# Fitting a helical minibinder to an NlpC/P60 domain-containing protein

The site on this NlpC/P60 domain-containing protein posed a mixed chemical problem. One helix presented alanine, methionine and leucine beside polar threonine and glutamines, and nearby loops added proline, valine and aromatic rings. A binder had to cover the nonpolar surface while accommodating groups that would otherwise hydrogen-bond to water.

Target sequence: MFAIATLMALVQQVSGTPYISGGDSPAGTDCSGLASWVSNMATGRPVYGDRFNTGNQERALLARGFKYGTQPGALVIGWNSGHTAVTLPDGTAVSSGEGGHGVKIGGGGAYQRQFSHHMYLPMEPEAPQDAPMDPFAPRHPRRSIRWPPRHPSN

Starting minibinder, 66 residues: MTFKEIMKKYGPYIKKTYELYKKYRLSRREHLALIRAQLQALKKDKKNKKALEAYKAFYEFWKSLN

The two are predicted to dock like this:
């Protein structure tokens, strides 16, 4: 399971992906393809593949460990038969297909009035992590931390 | 390949992913997850062989840092 920072990085990495019904790649995706990507990353799964649609996403999200309803500070996905959207743990909305756009940060999020279904994934606090690794840092035997020789990350 | 060699030969191809790693202060495991996503997409799309080559090298480097 990954922290909110990882979900934000994923969303930034795929932002601008064109809207293509049934797509599941940077070449194009749809509303449920985006929701599948986010839920896959959040649960440590390969981002692309094993995607769902709004017709089967309840079952898919259950299998990914989501719970019915909503929870403050959780990853929340809302949907109806025709659309789905995501609210990240910090409240950031992300979707594909809103306002004629592909994947974008913004929009109505998971709590839009049109959505009659909601599921959430409780997000654990980010585990204490060393600063970003720098492969140039001097190696310490059996340490898991690496940092740059130019700017120590711890 | 060393990190310097990867950045010299492949820097432009992996730039966005490495910038996100630094921006969000991702762990090694989180960085590898983003690299794997790019690899997965590039393996399906054969029209950018250089990008695929770049992400393979980047992945193997970061995976090897245990």
């Amino acid at each position: 399971m990954f922290a909110i920072a990882t979900l934000m990085a994923l969303v930034q990495q795929v932002s601008g992906t064109p809207y293509i019904s049934g797509g599941d790649s940077p070449a194009g995706t749809d509303c449920s393809g985006l929701a599948s990507w986010v839920s896959n990353m959040a649960t440590g799964r390969p981002v692309y593949g094993d995607r769902f649609n709004t017709g089967n996403q309840e079952r898919a999200l259950l299998a990914r460990g989501f719970k019915y309803g909503t929870q403050p500070g959780a990853l929340v996905i809302g949907w109806n038969s025709g659309h789905t959207a995501v609210t990240l743990p910090d409240g950031t909305a992300v979707s594909s297909g809103e306002g004629g756009h592909g994947v974008k940060i913004g929009g109505g999020g998971a709590y839009q009035r049109q959505f009659s279904h909601h599921m959430y994934l409780p997000m654990e606090p980010e585990a204490p992590q060393d600063a970003p690794m720098d492969p140039f840092a001097p190696r310490h035997p059996r340490r898991s931390i690496r940092w740059p020789p130019r700017h120590p990350s711890n | 390949m060393t990190f310097k060699e990867i950045m010299k030969k492949y820097g432009p191809y992996i730039k966005k992913t490495y910038e996100l790693y630094k921006k969000y202060r991702l762990s090694r495991r989180e960085h590898l997850a983003l690299i794997r996503a790019q690899l997965q997409a590039l393996k399906k799309d054969k029209k950018n062989k250089k990008a695929l080559e770049a992400y393979k090298a980047f992945y193997e480097f970061w995976k090897s840092l245990n």

All structures were computed, and every verdict on binding was a prediction drawn from them rather than a measurement. Each candidate was compared with its parent, the best design up to that point.

## The connecting loop and the start of helix 2

Arg25→Gly, in the binder loop between helices 1 and 2, was predicted to be harmless but no real gain, so the parent stayed. The arginine had no stable partner, and the glycine only grazed target Gln129 in a shifted pose. There was apparently little here to lose.

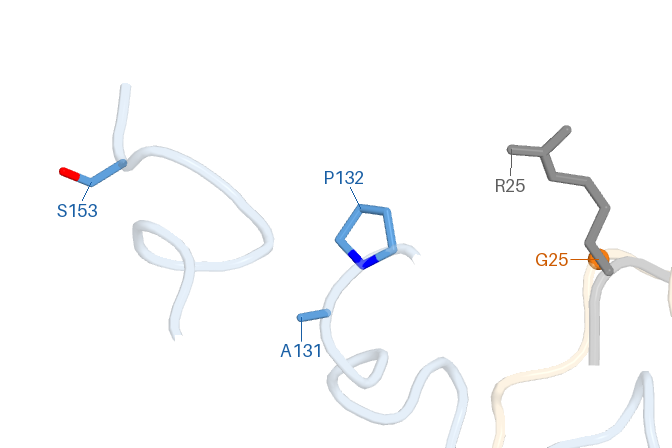
Arg25→Gly, with the old residue in gray, the new one in orange, and target Ala131, Pro132 and Ser153 in blue. Here and below, any dashes link polar atoms that lie close in one sampled model; the text follows the consensus of the predictions, so the two can differ.

Glu30→His, in binder helix 2, was computed to be unfavorable. Glutamate had rested against target Phe2 and Thr6 and hydrogen-bonded to Thr6. Histidine kept those interactions as the binder moved, and added contact with target Ala3 and a hydrogen bond to Glu126. The contacts therefore did not explain the loss.

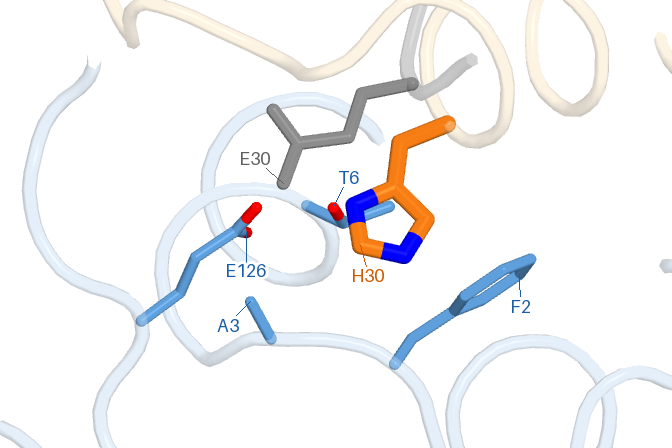
Glu30→His beside target Phe2, Ala3, Thr6 and Glu126.

## Helix 2 opposite target Gln13 and Tyr48

Gln38→Tyr was predicted to weaken binding severely. The binder's glutamine had lain against target Gln13, whereas the mutant could not be placed reliably on the target. The aromatic ring may have been too bulky for this spot.

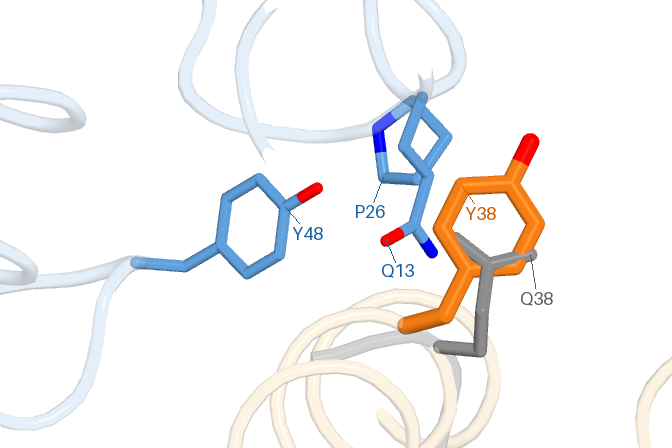
Gln38→Tyr with target Gln13, Pro26 and Tyr48.

Gln38→Arg was predicted to be harmful. The binder shifted, and arginine made only glancing contact with target Gln13 and Pro26. A long, charged side chain seemed a poor substitute for the neutral amide that had fitted against Gln13.

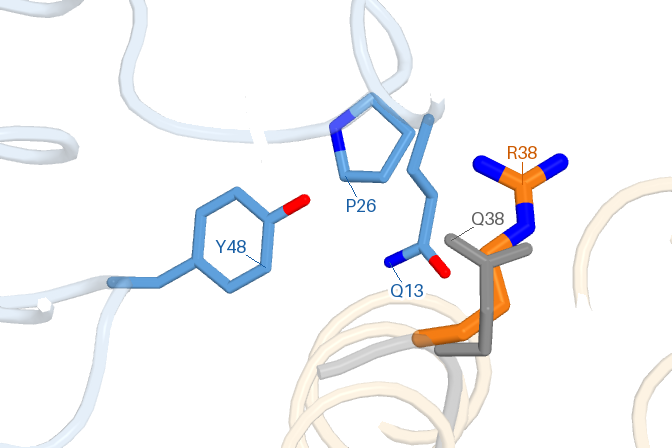
Gln38→Arg near target Gln13, Pro26 and Tyr48.

Gln40→Asn left predicted binding about unchanged and was not kept. Glutamine had leaned on target Tyr48 and hydrogen-bonded to its backbone, while asparagine, one methylene shorter, made no lasting contact. In the new pose, binder Ala33 left target Met41, but binder Glu30 formed a salt bridge with target Arg150, which may have offset the losses.

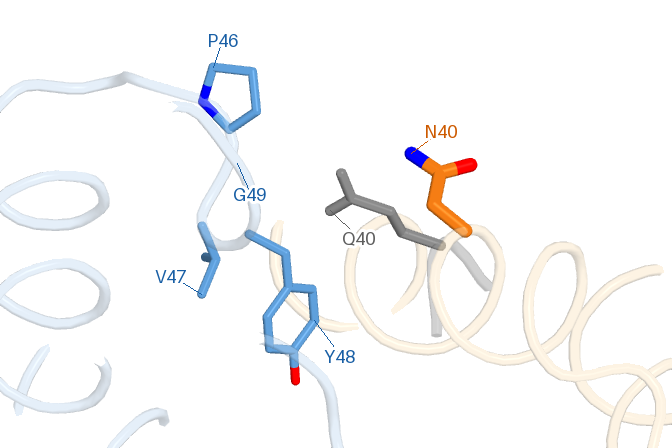
Gln40→Asn alongside target Pro46, Val47, Tyr48 and Gly49.

The Gln38→His candidate was computed to be unfavorable. Histidine preserved the packing against target Gln13 and added a hydrogen bond to it. However, the pose changed, and binder Lys16 lost its own packing against Gln13 while binder Leu34 reached target Met41. Accommodating the ring may have cost more than the new bond returned.

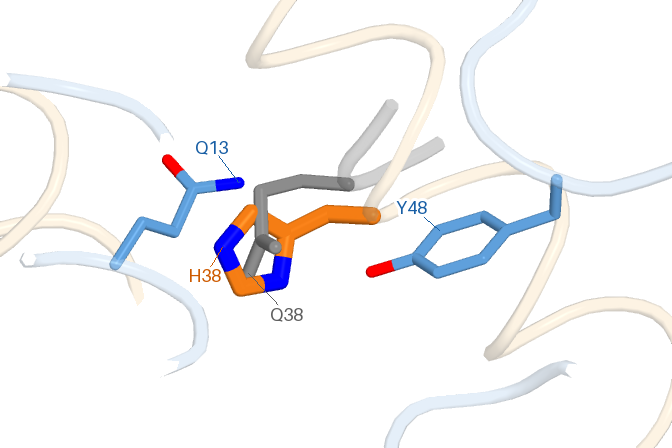
Gln38→His with target Gln13 and Tyr48.

Ala37→Val was predicted to strengthen binding, and this candidate became the parent. Alanine had touched target Val47, and valine reached both Val47 and Tyr48 as the pose adjusted. Its extra methyl groups probably covered more of this nonpolar loop surface without burying anything that needed a hydrogen-bond partner.

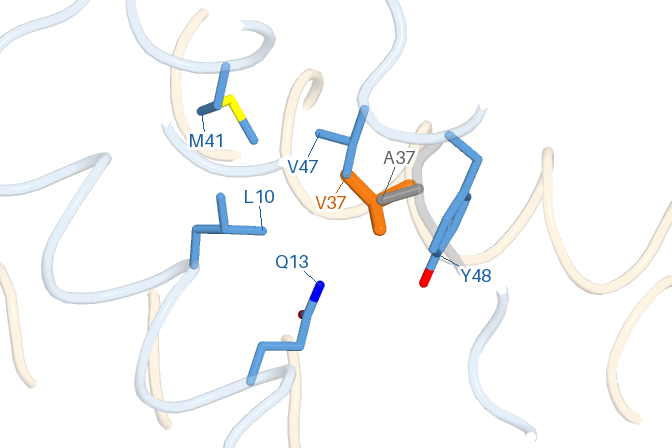
Ala37→Val among target Leu10, Gln13, Met41, Val47 and Tyr48.

Gln38→Arg, now made in the Val37 parent, was predicted to weaken binding. This time arginine retained the packing against target Gln13, and the repositioned binder brought its Phe61 against target Phe136. These contacts offered no clear cause, but arginine had now lost to glutamine in both backgrounds.

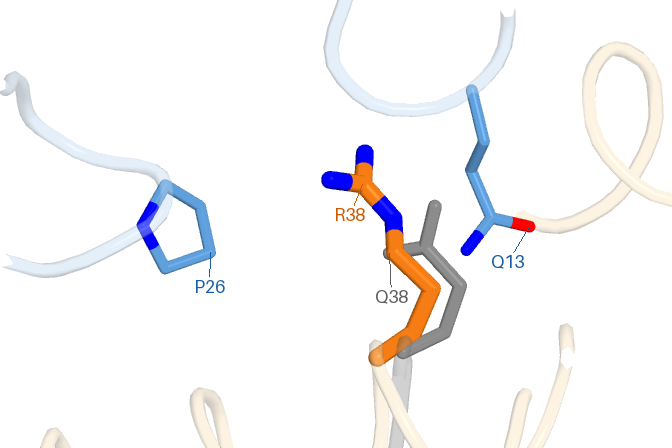
Gln38→Arg in the Val37 background, with target Gln13 and Pro26.

## The end of helix 1

Tyr24→Met was predicted to be harmful. In the parent, this binder tyrosine spanned target Met8, Ala9 and Gln12 and hydrogen-bonded to Gln12. Methionine kept only Met8. The pose moved, breaking the bond from binder Thr17 to target Gln13 among other contacts, although binder Tyr21 picked up Gln13 and binder Tyr18 met target Pro135 and Phe136. A flexible thioether apparently could not replace a broad ring with a polar tip.

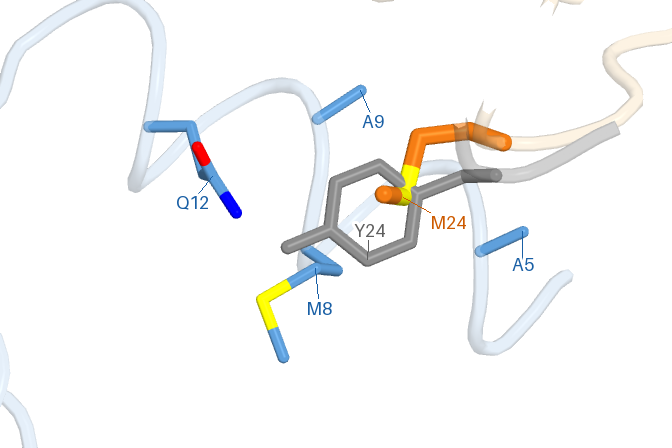
Tyr24→Met facing target Ala5, Met8, Ala9 and Gln12.

At the same position, Tyr24→Val was computed to be strongly unfavorable. No trustworthy bound arrangement emerged. Valine is short and less suited to helices, so it probably covered even less than methionine of the surface that tyrosine had spanned.

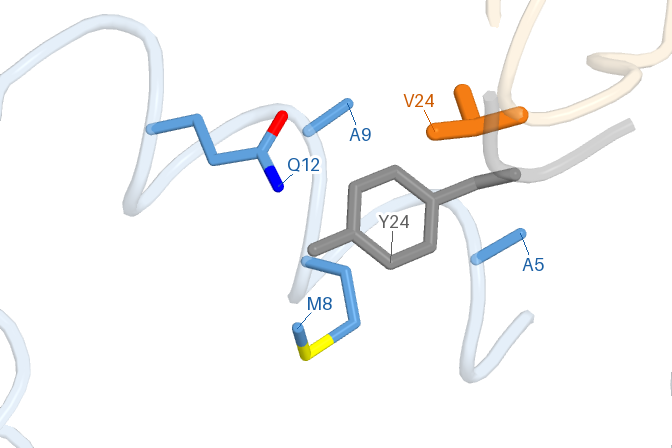
Tyr24→Val facing target Ala5, Met8, Ala9 and Gln12.

## The binder's tail and connecting loop

Leu65→Asp, near the binder's C-terminus, was predicted to weaken binding. The parent's leucine sat against target Met133, but aspartate found no consistent partner, and binder Ala33 lost target Met41 as the pose shifted. A carboxylate likely preferred water to a methionine side chain.

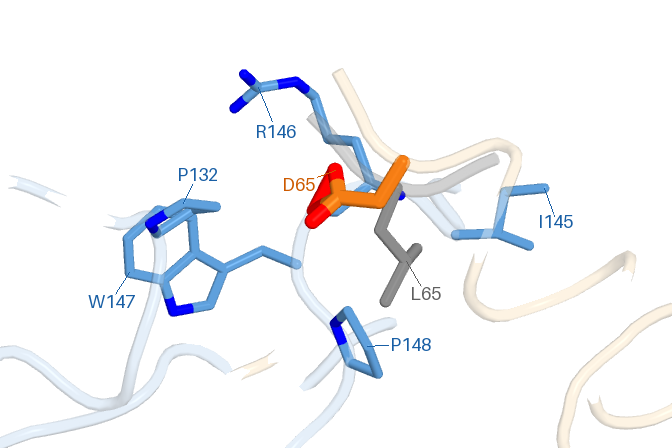
Leu65→Asp, with the old binder overlaid on the new pose, near target Pro132, Ile145, Arg146, Trp147 and Pro148.

Arg25→Leu was computed to be unfavorable. In this parent, unlike the starting design, the binder's arginine rested on target Pro132, whereas leucine merely brushed Pro132 and Gln129. Having a contact to lose may explain why replacing arginine mattered here, although glycine had been tolerated earlier.

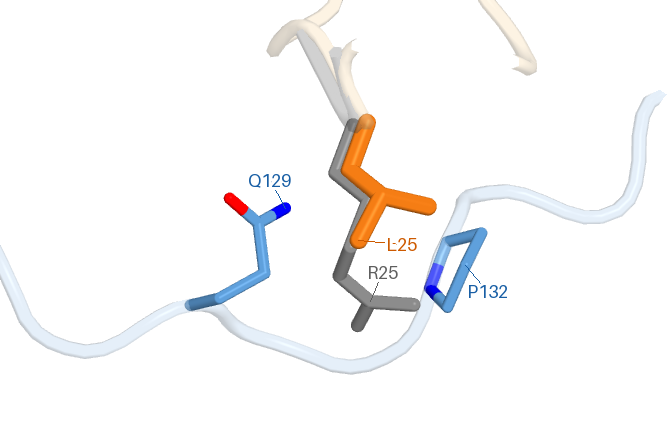
Arg25→Leu beside target Gln129 and Pro132.

For Leu26→Pro, the predicted harm was large. The binder's leucine had covered target Ala5 and Ala9, and the mutant had no dependable placement. Proline may have both removed that cover and distorted the loop, since its ring restricts the backbone.

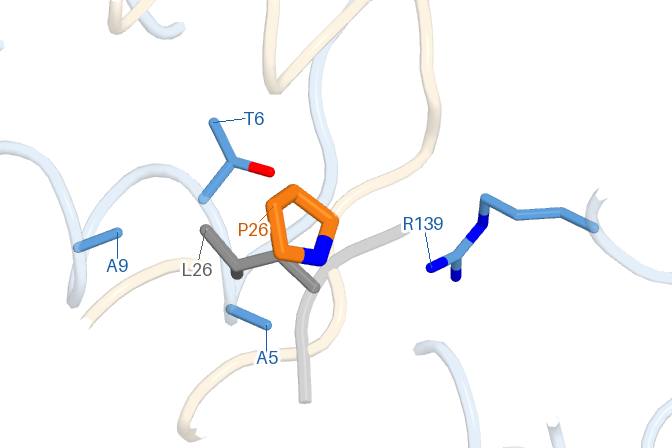
Leu26→Pro with target Ala5, Thr6, Ala9 and Arg139.

## Along the target's N-terminal helix

Glu30→Gln was predicted to weaken binding. Glutamine held the hydrogen bond to target Thr6 but gave up the packing against Phe2 and Thr6, while binder Val37 gained target Leu10. Histidine had kept that packing and also fared worse, so the shared cause may have been loss of the negative charge, though neither parent showed a salt bridge here.

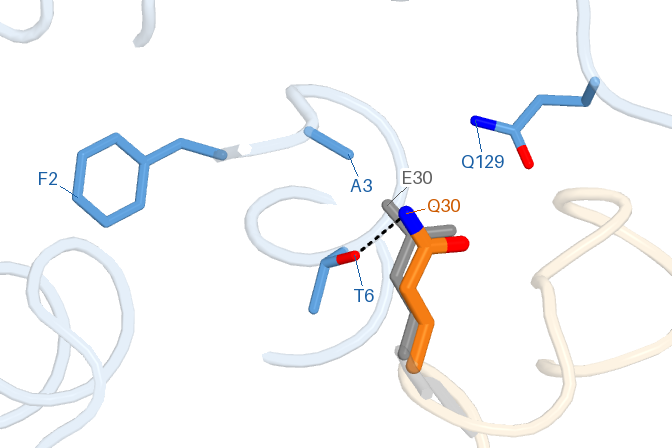
Glu30→Gln near target Phe2, Ala3, Thr6 and Gln129.

Leu20→Gln, in binder helix 1, was computed to be highly unfavorable. Leucine had nestled against target Gln12 and Gln13. Glutamine hydrogen-bonded to both and to the backbone of Ala9, which it also packed against. Nearby, binder Thr17 lost its bond to target Gln13, binder Gln38 traded packing for a bond to that residue, and binder Leu26 left target Ala9. The new hydrogen bonds probably failed to repay the cost of stripping water from an amide and disturbing its neighbors.

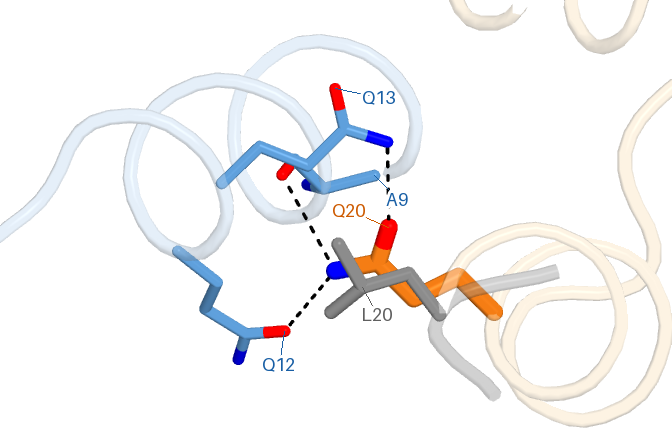
Leu20→Gln opposite target Ala9, Gln12 and Gln13.

## Against the target's loops

Leu65→Val was predicted to be harmful. Valine lost leucine's contact with target Met133, and binder Arg25 came away from target Pro132. Together with the aspartate result, this suggested that the position needed reach as well as nonpolar character.

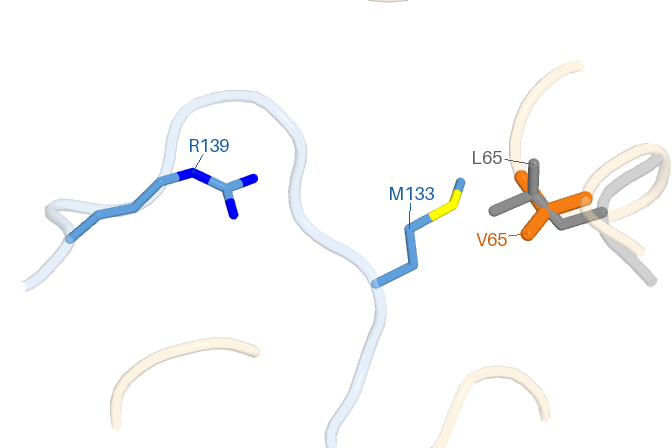
Leu65→Val with target Met133 and Arg139.

Ala41→Gly, in binder helix 2, was predicted to be helpful and was carried forward. Alanine had pressed against target Pro26 and Tyr48, which glycine only skimmed. As the binder resettled, however, its Val37 gained target Leu10 and its Lys44 gained target Ser25 and Tyr48. Glycine usually destabilizes a helix, but removing the methyl group may have let this one seat better against the loops.

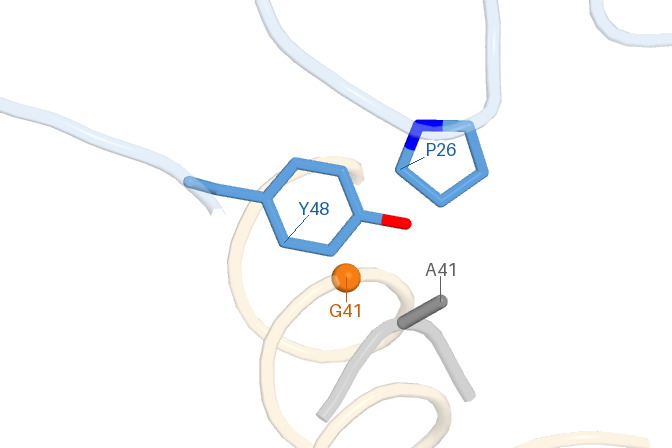
Ala41→Gly beside target Pro26 and Tyr48.

## The interface as a whole

The best design combined Ala37→Val and Ala41→Gly. It was predicted to bind far better than the starting design, and its interface was modeled with confidence.

Final sequence: MTFKEIMKKYGPYIKKTYELYKKYRLSRREHLALIRVQLQGLKKDKKNKKALEAYKAFYEFWKSLN

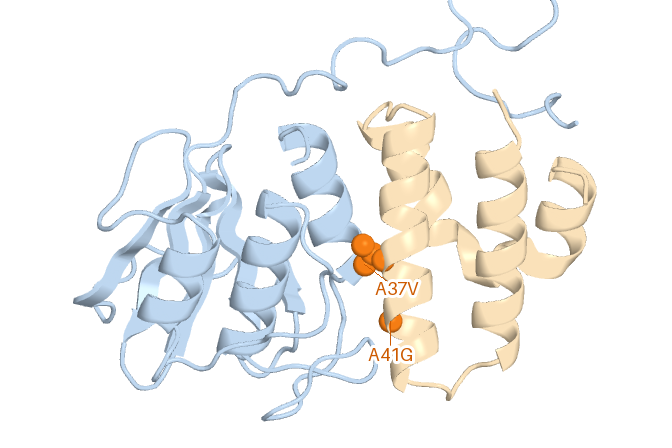
The final complex, with the target in pale blue, the binder in pale orange, and the mutated positions Val37 and Gly41 as orange spheres.

Along the target helix, the predictions favored nonpolar cover from binder Leu20, Leu26 and Leu34, with a broad aromatic ring at 24. Polar residues bordered that core. Binder Lys16 hydrogen-bonded to the backbone of target Gln12 and Gln13, binder Thr17 to target Gln13, and binder Glu30 to target Thr6. Glutamate outperformed both replacements at 30, and glutamine outperformed every larger residue tried at 38.

Against the target loops, the predictions favored valine at binder position 37, touching target Leu10, Val47 and Tyr48, paired with glycine at 41. In that arrangement, binder Lys44 and Asp45 both reached target Ser25. Positions 16, 17, 34, 44 and 45 were never mutated, so their roles rested on modeled contacts alone, while position 40 tolerated a shorter amide. Arginine at 25 and leucine at 65 were preferred in the Val37 parent, although their contacts varied between poses.

The changes the predictions argued against most strongly were a polar amide at binder position 20, a short branched side chain at 24, proline at 26 and a bulky aromatic ring at 38.